# Side-chain swaps in a minibinder against an Hpt domain-containing protein

The target is an Hpt domain-containing protein from Candidatus Binatus sp.

Target sequence: MPDRVIVEVDEDLSDLIPGFMAHKRADINTIFDAVTRRDYAEIGRIAHRVKGEGGSYGFDAMTEIGRSLEHAAATRDDGAVTTLARQLLSYLDRVEVVFQPAKD

Starting binder sequence: MRKEEKDYILSKLDDLLEGIHIDIQELRKYKDRESKILPQKGPALRYDVLKTYNIIADTPAEELDQRAMEKLEKLQKEFRELHKDVQETLKKLQ

In silico complex, binder last:
């Protein structure tokens, strides 16, 4: 059994979480397709979004994966991109979101 | 609107999110509550940008019009104002 990853998210963002999660899963599918087309510019754009939104929602592991994906795209490393995209998918499958009052 | 224009808008919203995040993290080092950035202004702008991102991402490019660009420009202006407040606050806290 893969362990769940608890992510604490500001409760003010609760209505945005379903859309956010769906968009990130779609982004992963787009990354897999972009690798087959060798479209590293698109992979880099997606990685930048993953990094930025990850930080804003409090998904810290997503931010780190996004940063690594940006680097892998910049170096045109297909293997690294594929590995990181799988890591992101696994992470999303394990996430359990817990809402809390906004931190100062 | 063209797909490239939609991608441009989404990319700029991502840039705003990064800027807001950096500003909030810098202020947290000093635990500032007086400026109301950490408890109010920062979170409010972050929510608006994230919500706008979801709406635009869910809208096919051909259904987007100049209102999407105008919303981006409004959010960019709001961030410039927030960032100015952050810089002034950090200057006082040093």

Every structure and outcome here is computed, not measured in an assay.

1. Does the Y53G variant retain less affinity for the target than the starting sequence? Prediction: Yes, far less. In the binder's second helix, Y53 hydrogen-bonds to target R49 and rests against target R49 and E53. With glycine, the binder cannot be placed reliably. Glycine removes the side chain and tends to loosen helices, and either effect could contribute. The start remains the parent sequence, which is replaced only when a step improves on it.

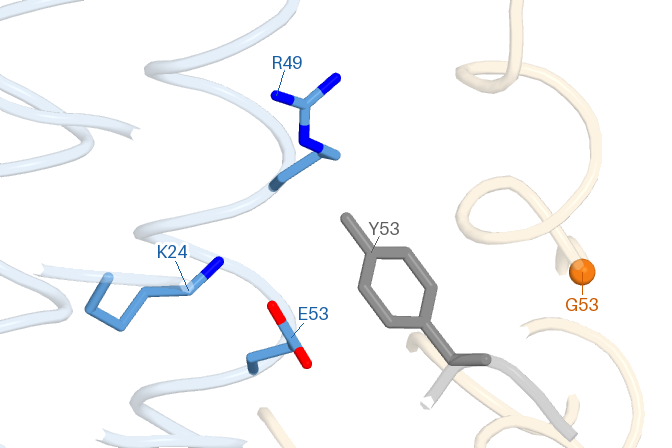
Y53G laid onto the parent's pose, with the old side chain in gray, the new residue in orange and target K24, R49 and E53 in blue. These views use one predicted model apiece and draw its polar contacts as dashes; some don't hold up in repeat predictions, and the text doesn't count them.

2. Would L50I hurt the binder's grip on the target? Prediction: Yes, it would weaken binding greatly. Binder L50, also in helix 2, nestles against target L13, S56 and Y57, whereas the variant's position is uncertain. Isoleucine is just as large and similarly oily but branches nearer the backbone, so shape may be the difficulty.

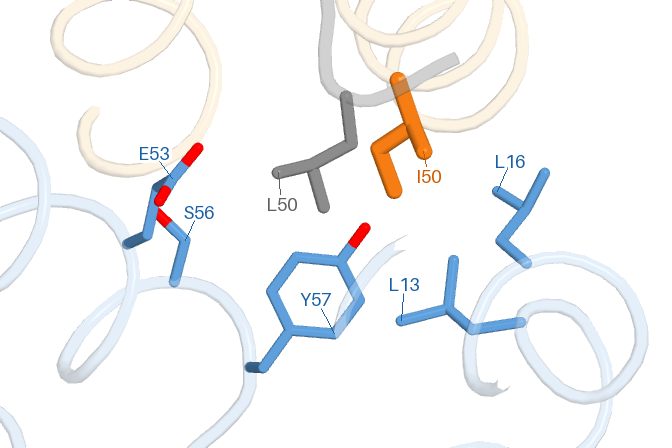
L50I with target L13, L16, S56 and Y57.

3. Does Y47R improve binding to the target? Prediction: No, it is roughly neutral. On helix 2, Y47 hydrogen-bonds to target D15 and lies against target D15 and L16. Arginine instead forms a salt bridge with that aspartate and a hydrogen bond to the backbone of target D12. These may offset the lost packing and the loss of links from binder L38 to target D104 and binder N54 to target L16. The swap is not kept.

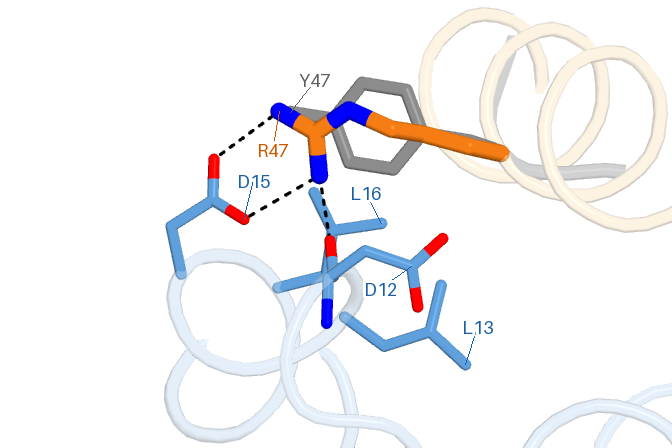
Y47R beside target D12, L13, D15 and L16.

4. True or false: H21N would boost the binder's affinity. Prediction: False; affinity goes down. H21, in the binder's first helix, sits against target G55. The smaller asparagine may cover this glycine less well than a flat ring does, although there is no dependable model of the variant complex to confirm it.

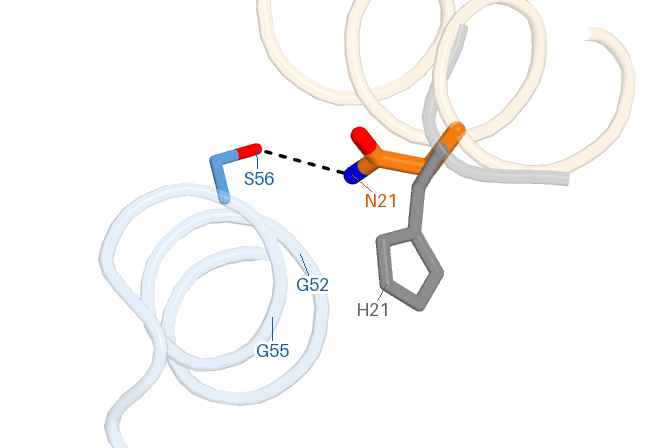
H21N near target G52, G55 and S56.

5. Does N54I sacrifice binding strength? Prediction: Yes, strength is lost. From helix 2, N54 hydrogen-bonds to the backbone of target L16 and to target H23, which it also leans on. Isoleucine's side chain can form neither bond, a plausible reason why the variant finds no convincing placement.

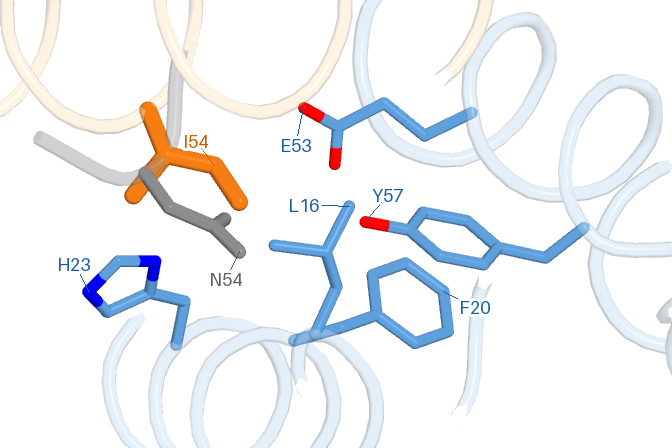
N54I with target L16, F20 and H23.

6. Does L50Y help or hurt? Prediction: It hurts badly. Leucine's fit against target L13, S56 and Y57 gives way to a poorly defined complex. The likely inference is that a long, rigid aromatic side chain needs more room than this site offers.

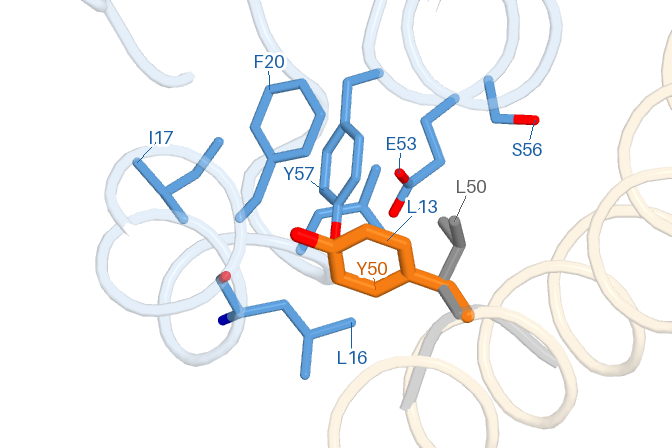
L50Y laid onto the parent's pose, among target L13, L16, F20, S56 and Y57.

7. Does the K51V/D58S variant retain less affinity than the parent sequence? Prediction: Yes, much less. Along helix 2, K51 touches target L16 and D58 hydrogen-bonds to target H23. Both replacements are shorter and may fall short of those partners, but the variant's arrangement is too uncertain to tell. The loss cannot be assigned to either swap alone.

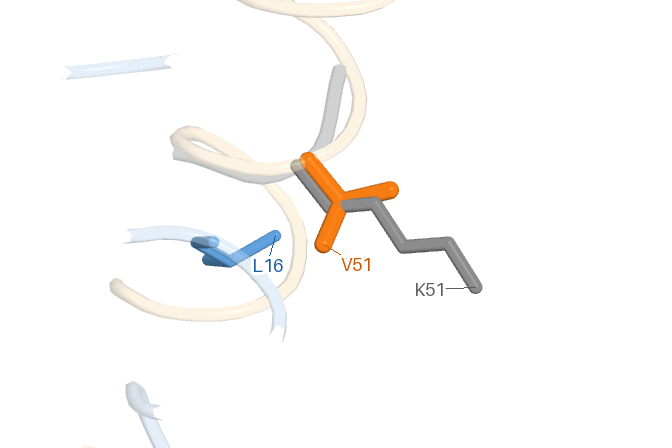
The K51V swap laid onto the parent's pose, beside target L16.

8. Would D58Y loosen the binder's grip? Prediction: No, binding should hold steady. Aspartate's hydrogen bond to target H23 is replaced by one from tyrosine to that residue's backbone. Meanwhile binder N54 loses its bond to the same histidine, and binder L38 leaves target D104. The site seems to accept a large ring without rewarding it, and the parent sequence stays.

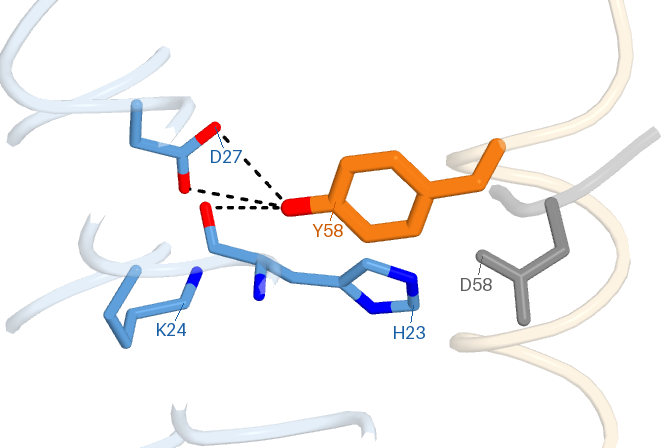
D58Y near target H23, K24 and D27.

9. Does L50K improve binding? Prediction: No, it makes binding far worse. No trustworthy complex emerges once lysine replaces the leucine lying against target L13, S56 and Y57. Burying a charge without a partner is costly, which may be the problem on this largely nonpolar patch.

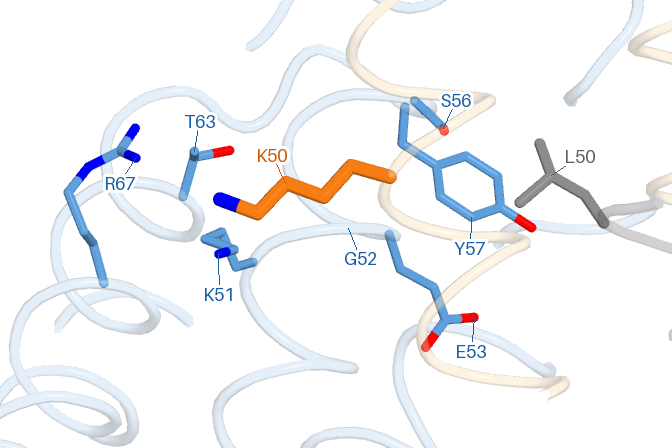
L50K laid onto the parent's pose, with target E53, S56 and Y57.

10. True or false: P43K would raise affinity. Prediction: True, affinity goes up. P43, in helix 2, has no consistent target contact, and lysine only grazes target D10 and D104. Binder R33 and L38 actually lose their hold on target D104, so direct contacts explain little. Removing proline may steady the helix, and a positive charge may suit the acidic surroundings. P43K joins the parent sequence.

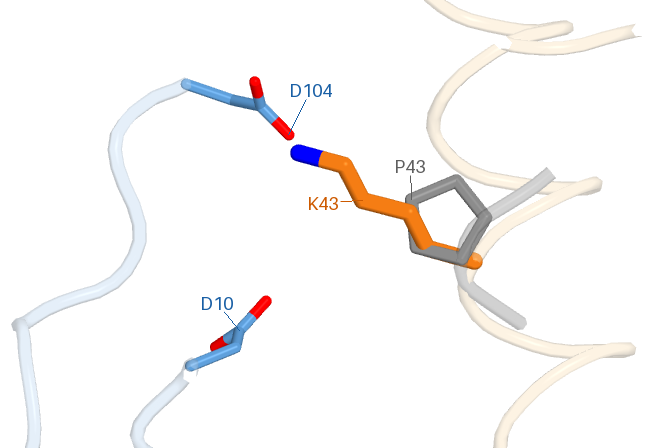
P43K with target D10 and D104.

11. Does D14Y cost binding strength? Prediction: Yes, strength falls. On helix 1, D14 lies against target R49, close to the like charge of target E53. Tyrosine meets target G52 instead, and new contacts appear elsewhere, including a salt bridge from binder R46 to target D12. These changes do not explain the decline, though the ring may be too bulky here.

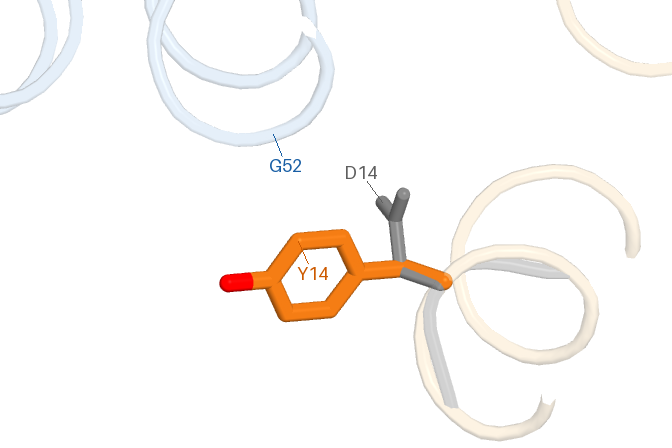
D14Y beside target G52, with the old binder laid onto the new pose.

12. Does Y53F help or hurt? Prediction: Neither. Phenylalanine keeps tyrosine's packing against target R49 and E53 but lacks the hydroxyl that bonds to that arginine. The hydrogen bond therefore seems dispensable, with the body of the side chain doing the useful work. The parent sequence is unchanged.

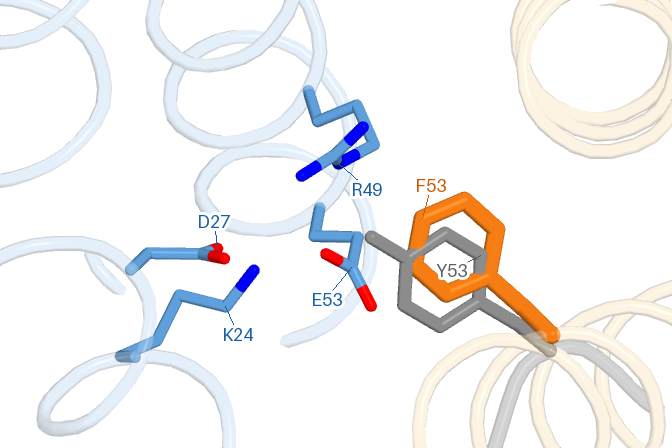
Y53F with target K24, D27, R49 and E53.

13. Does the D58T variant retain less affinity than the parent sequence? Prediction: No, it holds more. Threonine gives up aspartate's hydrogen bond to target H23 but stays against it, and binder Y53 now reaches that histidine too. Binder D14 moves away from target R49 and the repelling charge of target E53. The gain may come from these wider adjustments. D58T is carried forward.

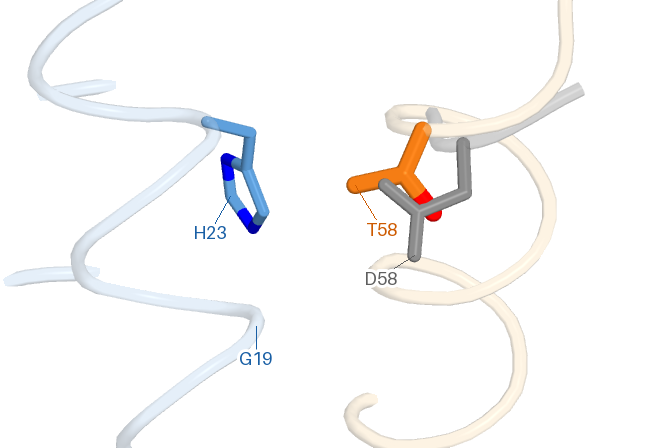
D58T beside target G19 and H23.

14. Would Y47R, made in the current parent sequence, hurt the binder's grip? Prediction: Yes, it would weaken binding sharply. Arginine again pairs with target D15, but without the backbone bond to target D12 seen in step 3. Target L16 loses its contacts with binder residues 47, 51 and 54, and binder Y53 parts from target H23. A salt bridge alone apparently cannot repay these losses, so a swap that is neutral in one sequence can be costly in another.

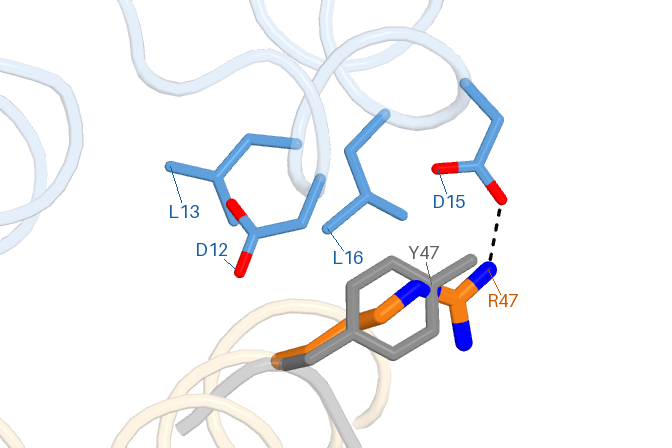
Y47R with target D12, L13, D15 and L16.

15. Does Y53L improve binding to the target? Prediction: Yes. Tyrosine touches target H23, R49 and E53 and hydrogen-bonds to the arginine, while leucine keeps only the packing against the glutamate. Elsewhere, binder D14 regains target R49 and binder Y47 reaches target L13. A compact, helix-friendly side chain may let its neighbors settle more closely. Y53L enters the parent sequence.

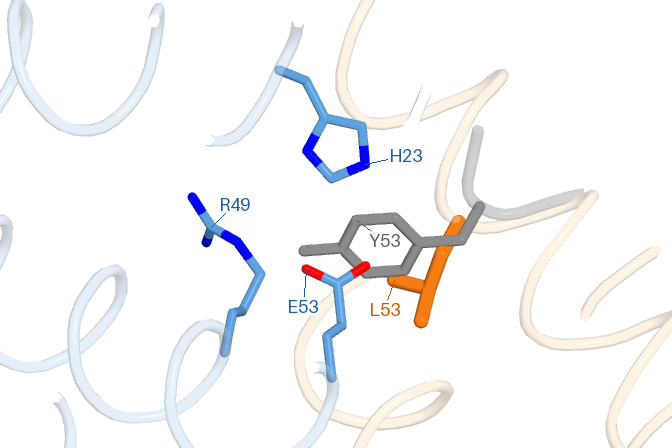
Y53L near target H23, R49 and E53.

16. Does L53A sacrifice binding strength? Prediction: Yes, binding weakens. Alanine only skims target E53, where leucine rests firmly. Binder N54 also loses its hydrogen bond to target H23, and binder D14 again approaches the like charge of target E53. Position 53 appears to need more volume than a methyl group, and leucine stays.

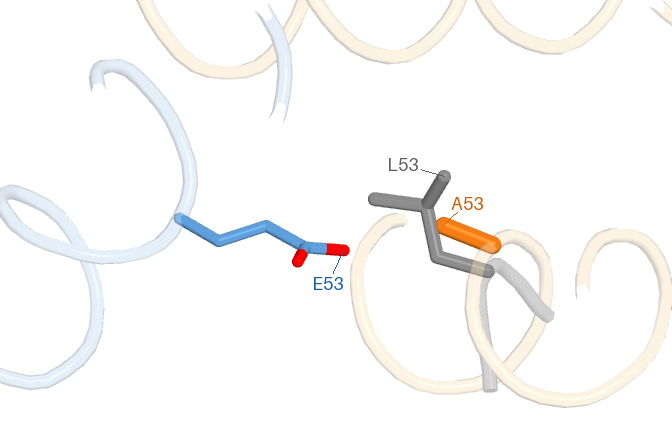
L53A beside target E53.

17. True or false: A57Y/T58D would boost affinity. Prediction: True, affinity rises. On helix 2, A57 touches only target H23. Tyrosine spreads across target H23, D27 and R49, hydrogen-bonding to the histidine's backbone and to the aspartate. The restored binder D58 bonds to target H23 again, and binder D15 bonds to target H48, though binder L10 leaves target R49. Tyrosine's reach is a tempting explanation, but this step does not separate the swaps. Both are kept.

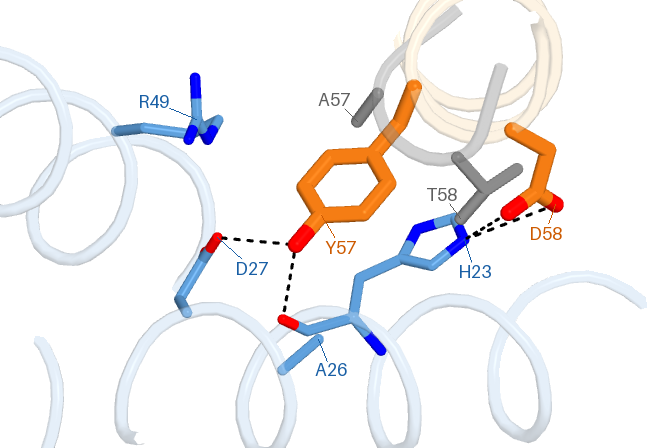
A57Y/T58D with target H23, A26, D27 and R49.

18. Does D14A/P39I/L50A/N54Q help or hurt? Prediction: It helps. Binder A14 lies against target R49 and G52, where aspartate meets target H48 and R49, and binder L10, L17 and E18 gain contacts, suggesting a closer fit for helix 1. In helix 2, I39 rests on target D104, which proline only brushes. Binder Q54 keeps the backbone bond to target L16 and loses the bond to target H23, but lies across target L16, G19 and H23. Binder A50 gives up leucine's packing and scarcely reaches target L16 and Y57, so a small residue may be tolerable where an ill-fitting one is not. No single swap can be credited, and all four are carried forward.

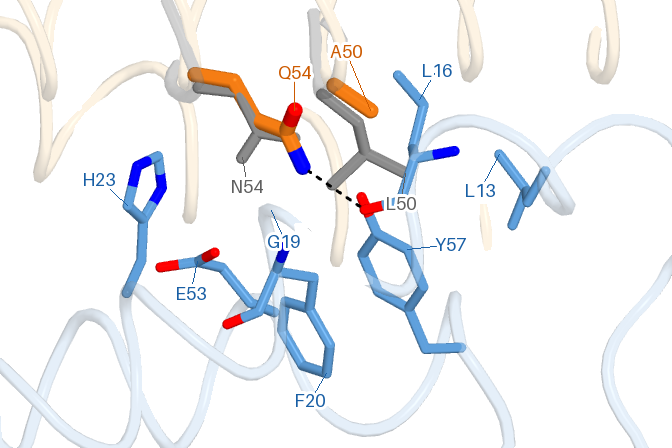
N54Q and L50A among target L13, L16, G19, H23 and Y57.

19. Does the Y57M variant retain less affinity than the parent sequence? Prediction: No, it retains about the same. Methionine loses tyrosine's hydrogen bonds and its contact with target D27, but lies against target H23 and R49. Binder D7 and K51 gain packing against target R45 and L16 respectively, while binder L10 leaves target R49. The new packing may balance the missing bonds. The swap is not kept.

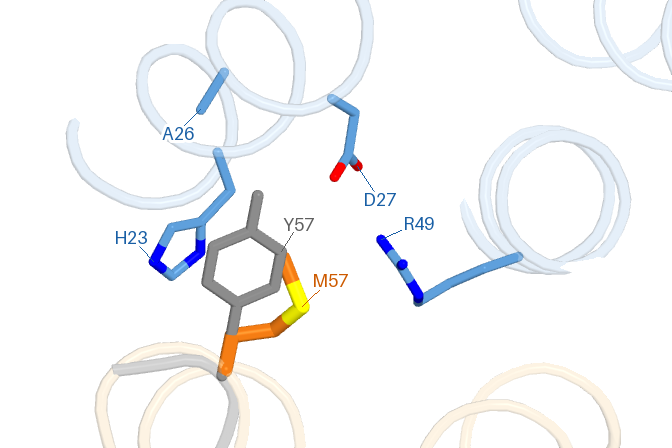
Y57M near target H23, A26, D27 and R49.

The best design overall comes from step 18. It differs from the start by D14A/P39I/P43K/L50A/Y53L/N54Q/A57Y and is predicted to bind far better, with a confidently modelled interface.

Final binder sequence: MRKEEKDYILSKLADLLEGIHIDIQELRKYKDRESKILIQKGKALRYDVAKTLQIIYDTPAEELDQRAMEKLEKLQKEFRELHKDVQETLKKLQ

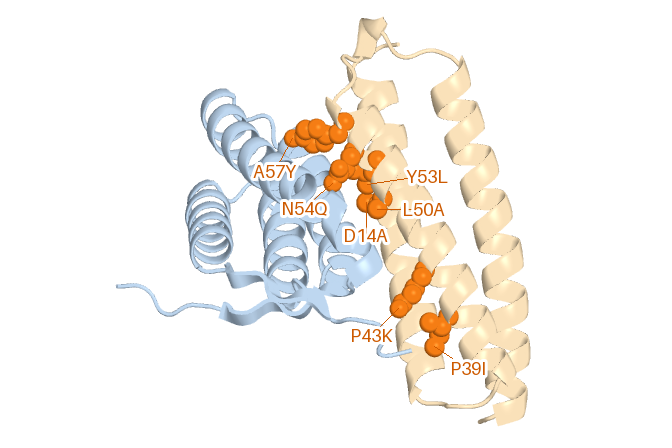
The whole final complex, with the target in pale blue, the binder in pale orange and side chains that differ from the start as orange spheres.

The predictions favor a binder that meets this target with two helices. On helix 1, they prefer histidine to asparagine at position 21, against target G55 and S56. Position 14, facing target R49 and G52, is a small alanine in the best design, whereas tyrosine there is unfavorable. Binder R28, K43 and R46 supply positive charge to the acidic patch of target D10, D12 and D104, and lysine is preferred to proline at 43.

Further along helix 2, tyrosine is the safer choice at 47, where it both bonds to target D15 and covers target L16. Position 53 does best with a medium nonpolar side chain against target E53, leucine ahead of the aromatic options. Around target H23, the favored designs carry an amide at 54 that bonds to the backbone of target L16, and a large side chain, tyrosine or methionine, at 57. Position 58 accepts aspartate, threonine or tyrosine, with threonine ahead as a single swap. Position 50 takes leucine, or alanine alongside the other swaps of step 18.

The predictions argue against isoleucine, tyrosine or lysine at 50, glycine or alanine at 53, isoleucine at 54 and the K51V/D58S pair. They also warn against trading the packing at 47 for a salt bridge, whose value depends on the rest of the sequence.